# A nanobody against a Pseudovibrio PilZ domain protein

Target, a PilZ domain protein from Pseudovibrio: MIPRPKLLEIENRDFKRHACHWPVVLLTDNFNRSCVIEDISNGGCRLLINTGKLVSGDTVKIQVPTRKLSFSGKVVWLHCEEAGIKFTSKPAKL

Starting nanobody, numbered sequentially along the chain: QVQLQESGGGLVQPGGSLRLSCAASGTVDEFNSMGWYRQAPGKERELVASINSYIPPDYAESVEGRFTISRDNVKNTLYLQMNSLKPEDTAMYYCRDRDSGSWGQGTQVTVSS

Predicted starting complex, target first:
Amino acid sequence: MIPRPKLLEIENRDFKRHACHWPVVLLTDNFNRSCVIEDISNGGCRLLINTGKLVSGDTVKIQVPTRKLSFSGKVVWLHCEEAGIKFTSKPAKL
Amino acid sequence: QVQLQESGGGLVQPGGSLRLSCAASGTVDEFNSMGWYRQAPGKERELVASINSYIPPDYAESVEGRFTISRDNVKNTLYLQMNSLKPEDTAMYYCRDRDSGSWGQGTQVTVSS
């Protein structure tokens, strides 16, 4: 078995997850939806959200009013009332 | 478009301390995710510490409690405070802007008696 490339292992270690409970608003081209970030890493987050009308691959923004931040990302998975988001850029000021 | 310049490396005895600096310029601000990496001869480059604007810093297990990453967003400068240095900390230390993928040139840290 050939080991994974060293650089890929370094990048994988950069994505530790931190539990949190941040009230946020998910925005799409078609609708806005209040939800909660339940954990977050440098590369993404997990939402507690009504997943109706969301589809894997959707481009979204996540506004975090209490922190004055906005994230841009894509939906990478959906399961029951949870969604996984991969961030596509660094955050911006809200 | 991001340029990084490390400094502060040197020769130090075991138990000593060093503070590394990384001056960042170009399209970089407080929201960039930044990190310190190191590479010892014959070994893989490894993440030492990382910082961003919205979660607590992450540290490699081997340095936790001894190293502290921080940054000055006014100066766009990243720091690594290294305390209780050990010979196994000997390596070339690199600064990285993780959003652009840019690396600095590195600064050597040598810990020996």
């Amino acid at each position: 078995m050939i080991p994974r490339p060293k650089l890929l292992e370094i990048e994988n270690r950069d994505f530790k997850r931190h539990a949190c409970h941040w009230p946020v608003v998910l925005l799409t081209d078609n609708f806005n939806r209040s939800c909660v970030i339940e954990d977050i890493s440098n590369g993404g987050c997990r939402l507690l959200i009504n997943t109706g009308k969301l589809v894997s691959g959707d481009t979204v923004k996540i506004q975090v009013p209490t922190r004055k931040l906005s994230f841009s990302g894509k939906v990478v998975w959906l399961h029951c009332e949870e969604a996984g988001i991969k961030f596509t850029s660094k955050p911006a000021k809200l | 478009q991001v340029q990084l310049q490390e400094s502060g490396g040197g020769l130090v005895q075991p138990g000593g301390s060093l503070r590394l600096s990384c001056a960042a310029s170009g399209t970089v601000d407080e929201f960039n995710s930044m990190g310190w990496y190191r590479q010892a001869p014959g070994k893989e480059r490894e993440l030492v510490a990382s910082i961003n604007s919205y979660i607590p810093p992450d540290y490699a297990e081997s340095v936790e409690g001894r190293f502290t990453i921080s940054r000055d967003n006014v100066k766009n400068t990243l720091y690594l405070q290294m305390n209780s240095l050990k010979p196994e900390d000997t390596a070339m230390y690199y600064c990285r802007d993780r959003d652009s993928g840019s690396w600095g040139q590195g600064t050597q840290v040598t810990v020996s008696s």

All structures and binding outcomes here were computed, and none was measured.

## The CDR1 and CDR2 contacts

The first mutant changed D to S at position 29 and F to Y at 31 in CDR1, and Y to F at 54 in CDR2. D29 had formed a salt bridge with target K90, while F31 lay against target L69, P91 and K93. Y54 had nestled among target I40, F71, F87 and P91, hydrogen-bonding to the backbone of S41 and N42. The mutant scored below its parent, the starting design. With no reliable pose, no single mutation could be blamed.

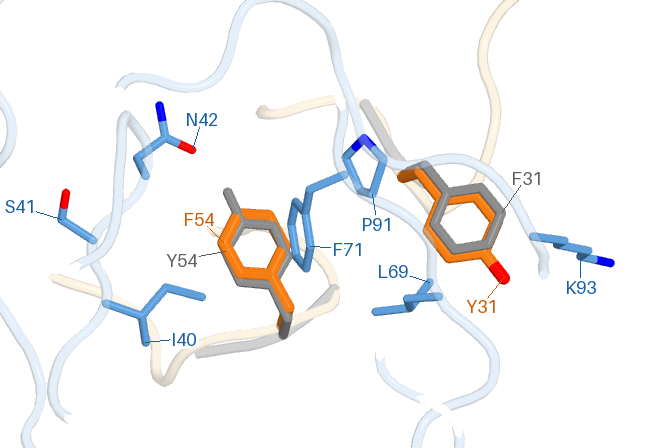
Y to F at 54 and F to Y at 31 near target I40, N42, L69 and P91, with old side chains gray, new ones orange and target residues blue. Throughout, dashed lines are the polar contacts of just the one model drawn; the description keeps to bonds found in a majority of the models.

Changing I to F at position 55 replaced a CDR2 side chain that touched target H18 and S41. Computed binding went down sharply. The pose became uncertain, perhaps because the ring was too bulky for this spot.

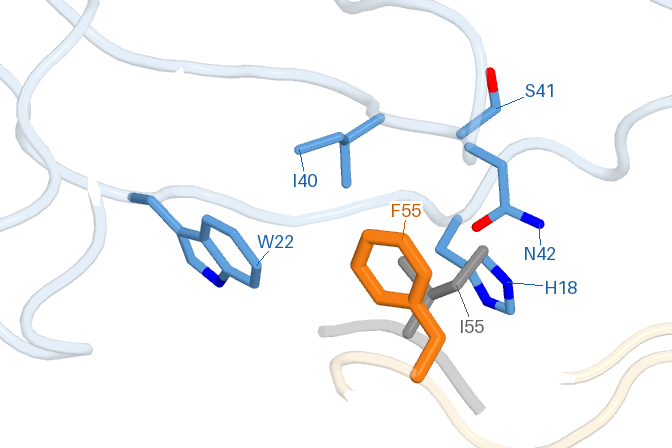
I to F at 55, with target H18, W22 and S41.

Next came N to E at position 32, where the amide had hydrogen-bonded to target K90. This scored below the parent and gave no dependable pose. A nearby lysine was apparently not enough to make a longer, acidic side chain suitable.

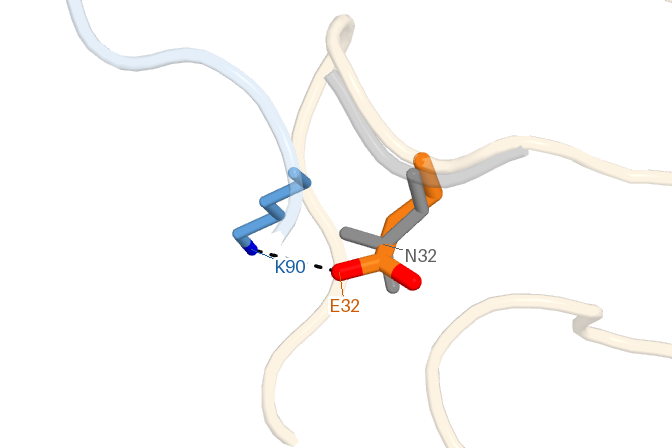
N to E at 32, with target K90.

Another mutant combined D to N at position 29, N to L at 32 and D to Y at 58. The first two residues had engaged target K90, and D58 had rested on target K16 and hydrogen-bonded to H18. It scored far below the parent, without a credible pose. Removing acids and an amide beside basic target residues may have been costly.

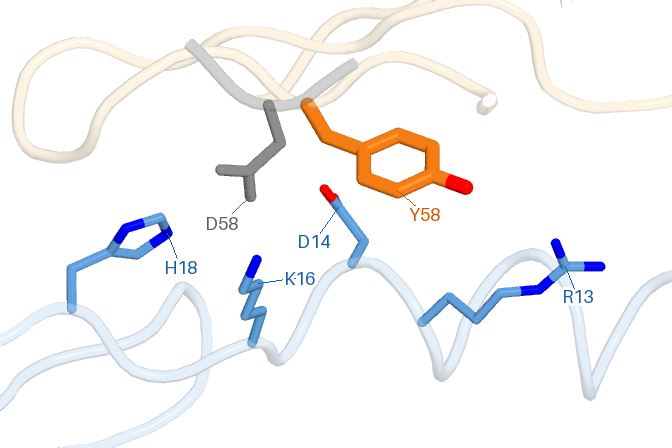
D to Y at 58, with target K16 and H18.

F to D at position 31, S to L at 33 and N to A at 52 altered the ring beside target L69 and both hydrogen-bond partners of target N42. Computed binding went down steeply. No pose was convincing, and either the missing ring or the missing polar groups could have been responsible.

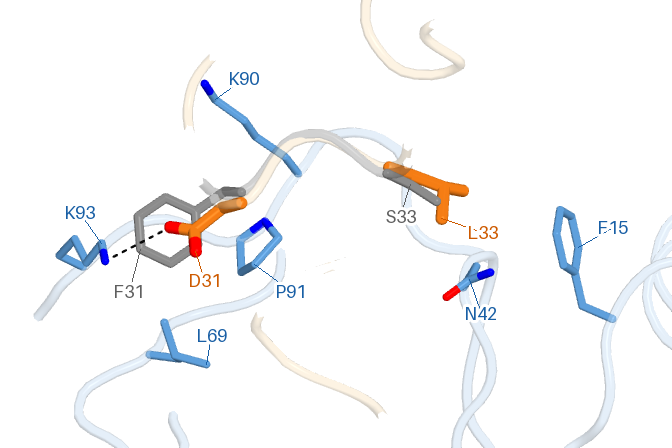
F to D at 31 and S to L at 33, with target N42, L69 and P91.

Y to M at position 54 was tested alone, at the site lined by target I40, F71 and P91. It scored far below the parent and could not be placed reliably. Methionine is hydrophobic but lacks both a flat ring and a hydroxyl, suggesting that greasiness alone was insufficient.

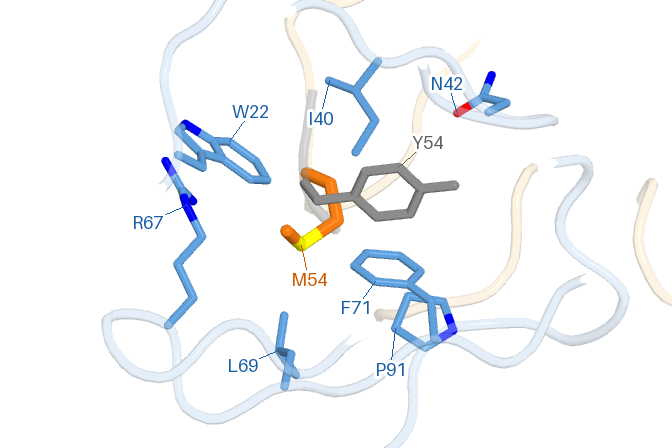
Y to M at 54, with target I40, N42, F71 and P91.

## The salt bridges and the H18 contact

One mutant joined D to N at position 29, S to D at 53 and R to S at 96 in CDR3. D29 and R96 had paired with target K90 and E11, respectively, while S53 only grazed target P91. Computed binding went down. Without a trustworthy pose, the lost charges could not be told apart from the added one.

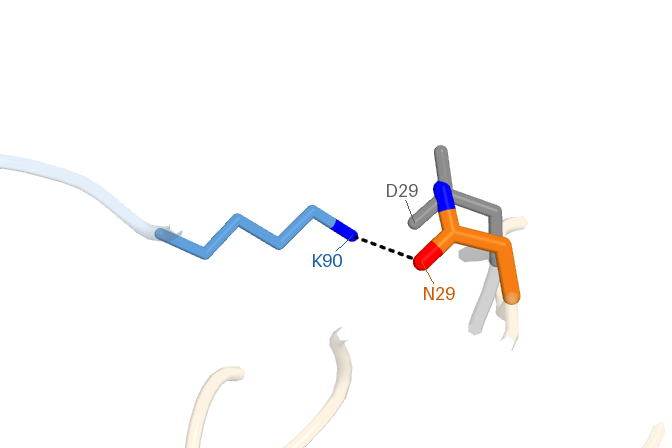
D to N at 29, with target K90.

The unchanged parent then received T to G at position 27, P to T at 56 and R to L at 96. T27 had no persistent contact, P56 lay on target H18, and R96 made the salt bridge to target E11. This mutant scored above the parent and replaced it. G27 brushed target K90, T56 hydrogen-bonded to H18, and L96 made no lasting contact. Elsewhere, binder Y37, Y54 and W103 gained packing against target D14, W22 and I10, respectively. The E11 bridge was evidently dispensable, and the gain may have reflected a small resettling of the interface.

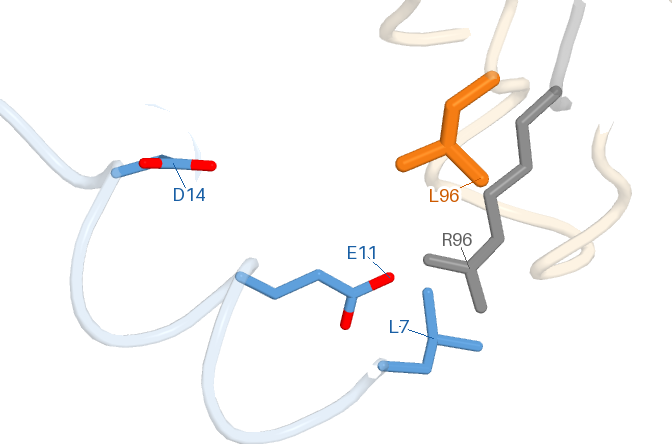
R to L at 96, with target L7, E11 and D14.

Reverting T to P at position 56 removed the new hydrogen bond to target H18. The mutant scored about level with the parent, which kept T56. Proline again lay against H18, and binder W103 lost touch with target I10. The earlier gain therefore probably came from position 27, position 96 or both.

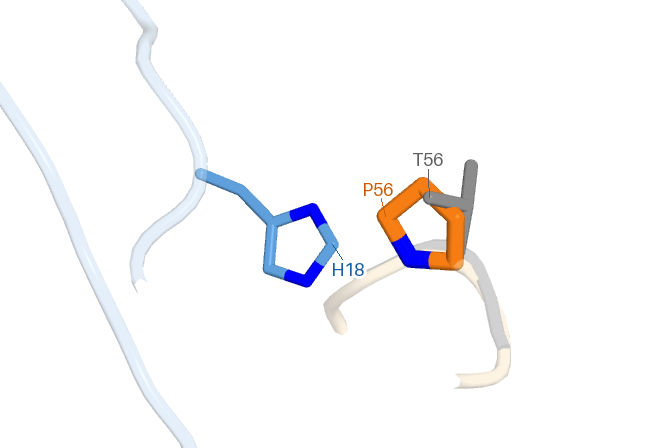
T to P at 56, with target H18.

## Around target L69, S41 and N42

F to L at position 31 put a smaller hydrophobic group in place of the ring on target L69, P91 and K93. Computed binding went down heavily, leaving no reliable pose. Leucine may have been unable to cover the same broad surface.

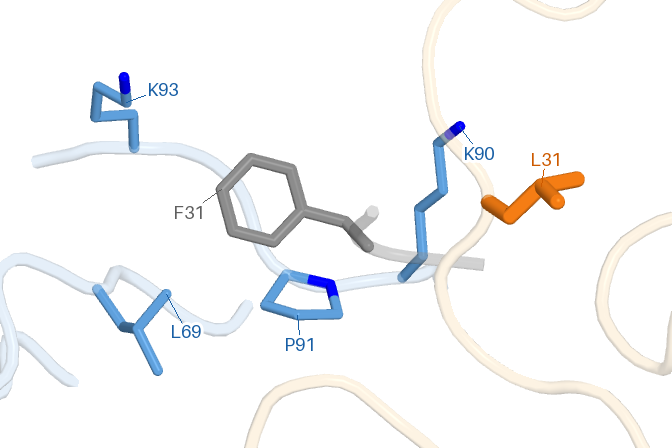
F to L at 31, laid onto the parent's pose, with target L69, P91 and K93.

N to L at position 52 exchanged the amide that hydrogen-bonded to target N42 for a hydrocarbon of similar size. It scored far below the parent. The pose was unresolved, but the result suggested that polarity mattered here.

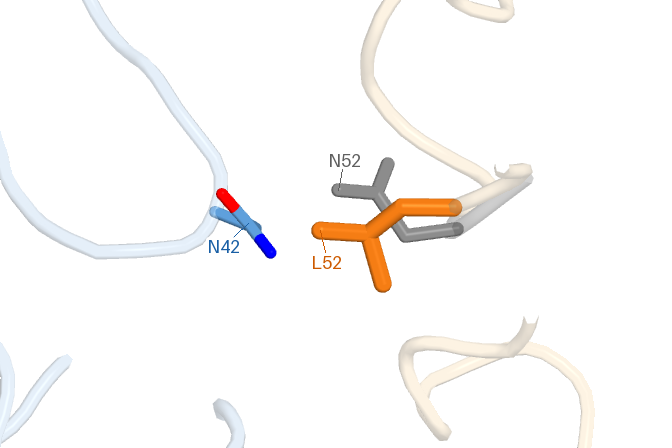
N to L at 52, with target N42.

I to T at position 55 made the side chain beside target H18 and S41 smaller and more polar. Computed binding went up, and this mutant became the parent. T55 kept the H18 contact but left S41. Binder S50 gained a hydrogen bond to target N42, while the backbone of binder Y54 gained one to target R67 and its ring left F87. Given the phenylalanine result, less bulk plausibly let CDR2 settle more comfortably.

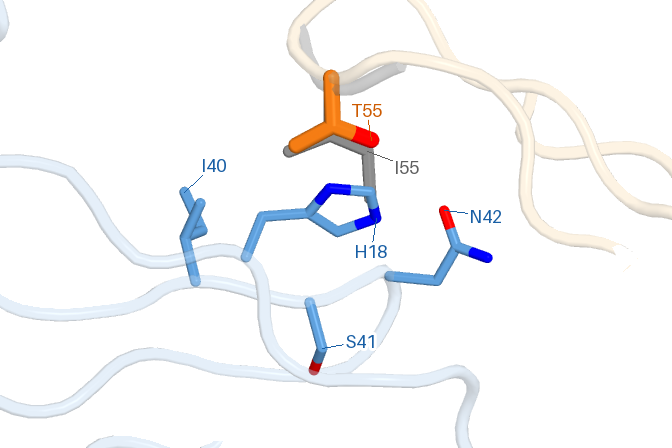
I to T at 55, with target H18, S41 and N42.

F to L at position 31 was repeated in this parent, again replacing the ring on target L69, P91 and K93. It scored far below the parent, with no dependable pose. The adjustment in CDR2 had seemingly not eased the demands on this position.

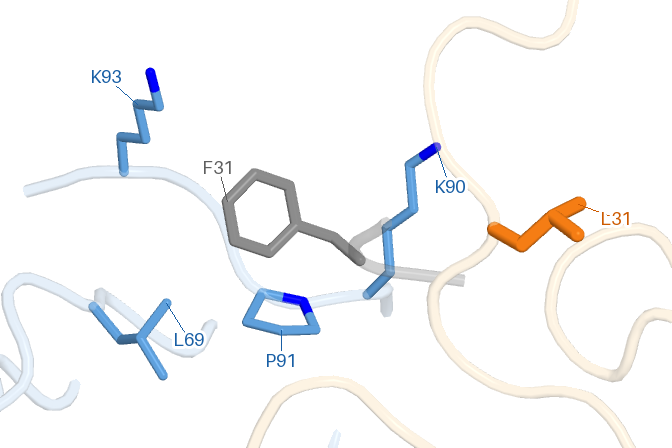
F to L at 31, laid onto the parent's pose, with target L69, P91 and K93.

The next mutant carried G to T at position 27, Y to F at 54 and T to I at 55. G27 had skimmed target K90, Y54 had bonded to the target backbone at S41 and N42, and T55 had touched target H18. Computed binding went down a long way. T27 made no steady contact, and I55 regained target S41. F54 still lay among target I40, F71 and P91 but made none of the tyrosine's hydrogen bonds, and binder S50 lost its bond to N42. The missing hydroxyl probably contributed, although both reversions could have too.

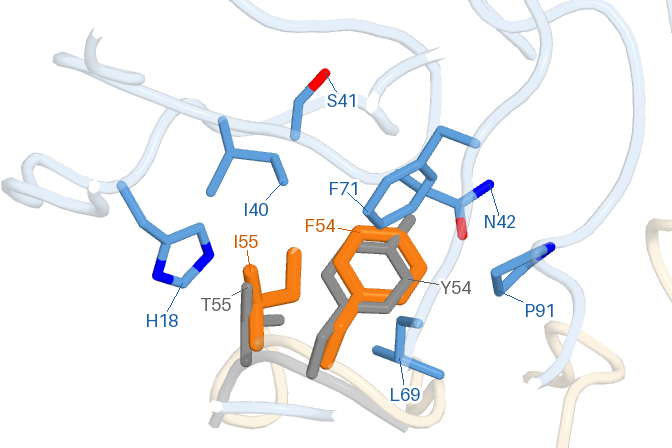
Y to F at 54 and T to I at 55, with target H18, I40, S41 and N42.

## CDR3 and the neighboring loops

Y to F at position 54 and T to G at 55 were combined with R to D at 98. Y54 had bonded to target S41 and N42, T55 had touched target H18, and R98 had lain on target F15 while forming a salt bridge with D14. The mutant scored far below the parent and had no credible pose. Placing an acid near target D14 may have compounded the losses in CDR2.

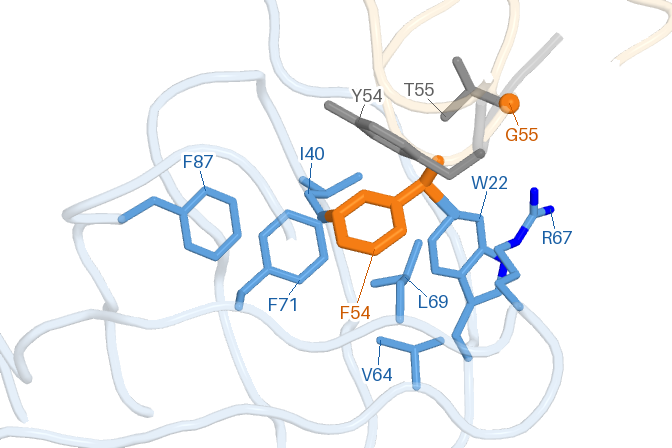
Y to F at 54 and T to G at 55, with target W22, I40, R67 and F71.

Another combination was F to E at position 31, D to N at 58 and D to W at 99. These residues had touched, respectively, the target's L69 patch, its K16 and H18, and its K90. Computed binding went down. E31 kept target P91 and K93 but lost L69, and N58 preserved the aspartate's contacts. W99 spread across target F87 through K90, and binder E30 gained a salt bridge to target K93. These additions apparently did not offset the changes, among which losing the F31 ring was a likely cost.

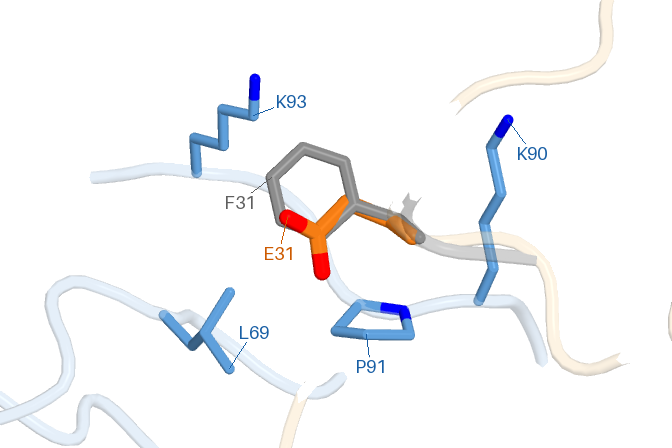
F to E at 31, with target L69, P91 and K93.

S to T at position 33, S to F at 50 and N to M at 52 changed the residues that hydrogen-bonded to target N42; S50 also touched target F15. This mutant scored far below the parent. T33 retained its hydrogen bond, but F50 only lay against F15 and M52 only against N42, which binder R98 now also touched. Nonpolar contact seemed a poor substitute for the polar network.

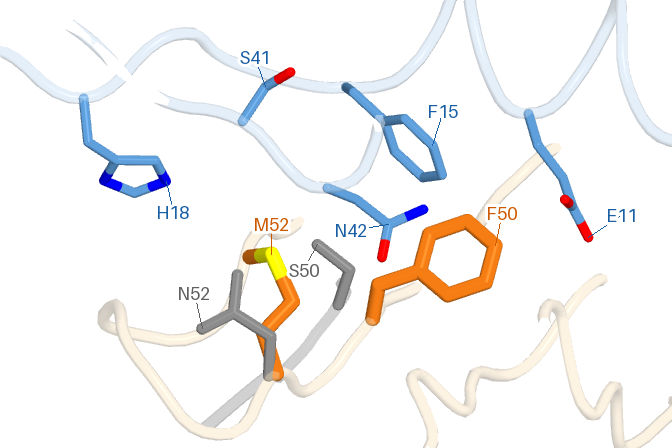
N to M at 52 and S to F at 50, with target F15, H18 and N42.

## The resulting interface

The best design carried T to G at position 27, I to T at 55, P to T at 56 and R to L at 96. It scored far above the start, with moderate confidence in its predicted interface.

Final nanobody: QVQLQESGGGLVQPGGSLRLSCAASGGVDEFNSMGWYRQAPGKERELVASINSYTTPDYAESVEGRFTISRDNVKNTLYLQMNSLKPEDTAMYYCLDRDSGSWGQGTQVTVSS

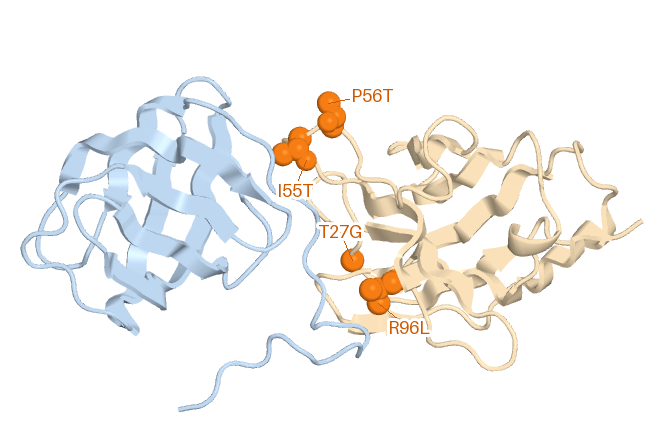
The final complex, with target pale blue, binder pale orange and side chains differing from the start as orange spheres.

The predictions favored an interface carried by binder F31 on target L69, P91 and K93, and binder Y54, whose ring met target W22, I40 and F71 while its hydroxyl reached the target backbone. Around target N42 they favored small polar side chains: binder S33, S50 and N52. Position 55 did best with compact threonine, while 56 accepted threonine or proline.

Binder D29 and N32 at target K90, D58 at K16 and H18, and R98 at D14 appeared worth keeping, though only N32 was tested alone. The salt bridge from position 96 was not needed. The predictions argued against nonaromatic residues at 31 or 54, a hydrophobic one at 52, an acid at 32 and a bulky ring at 55.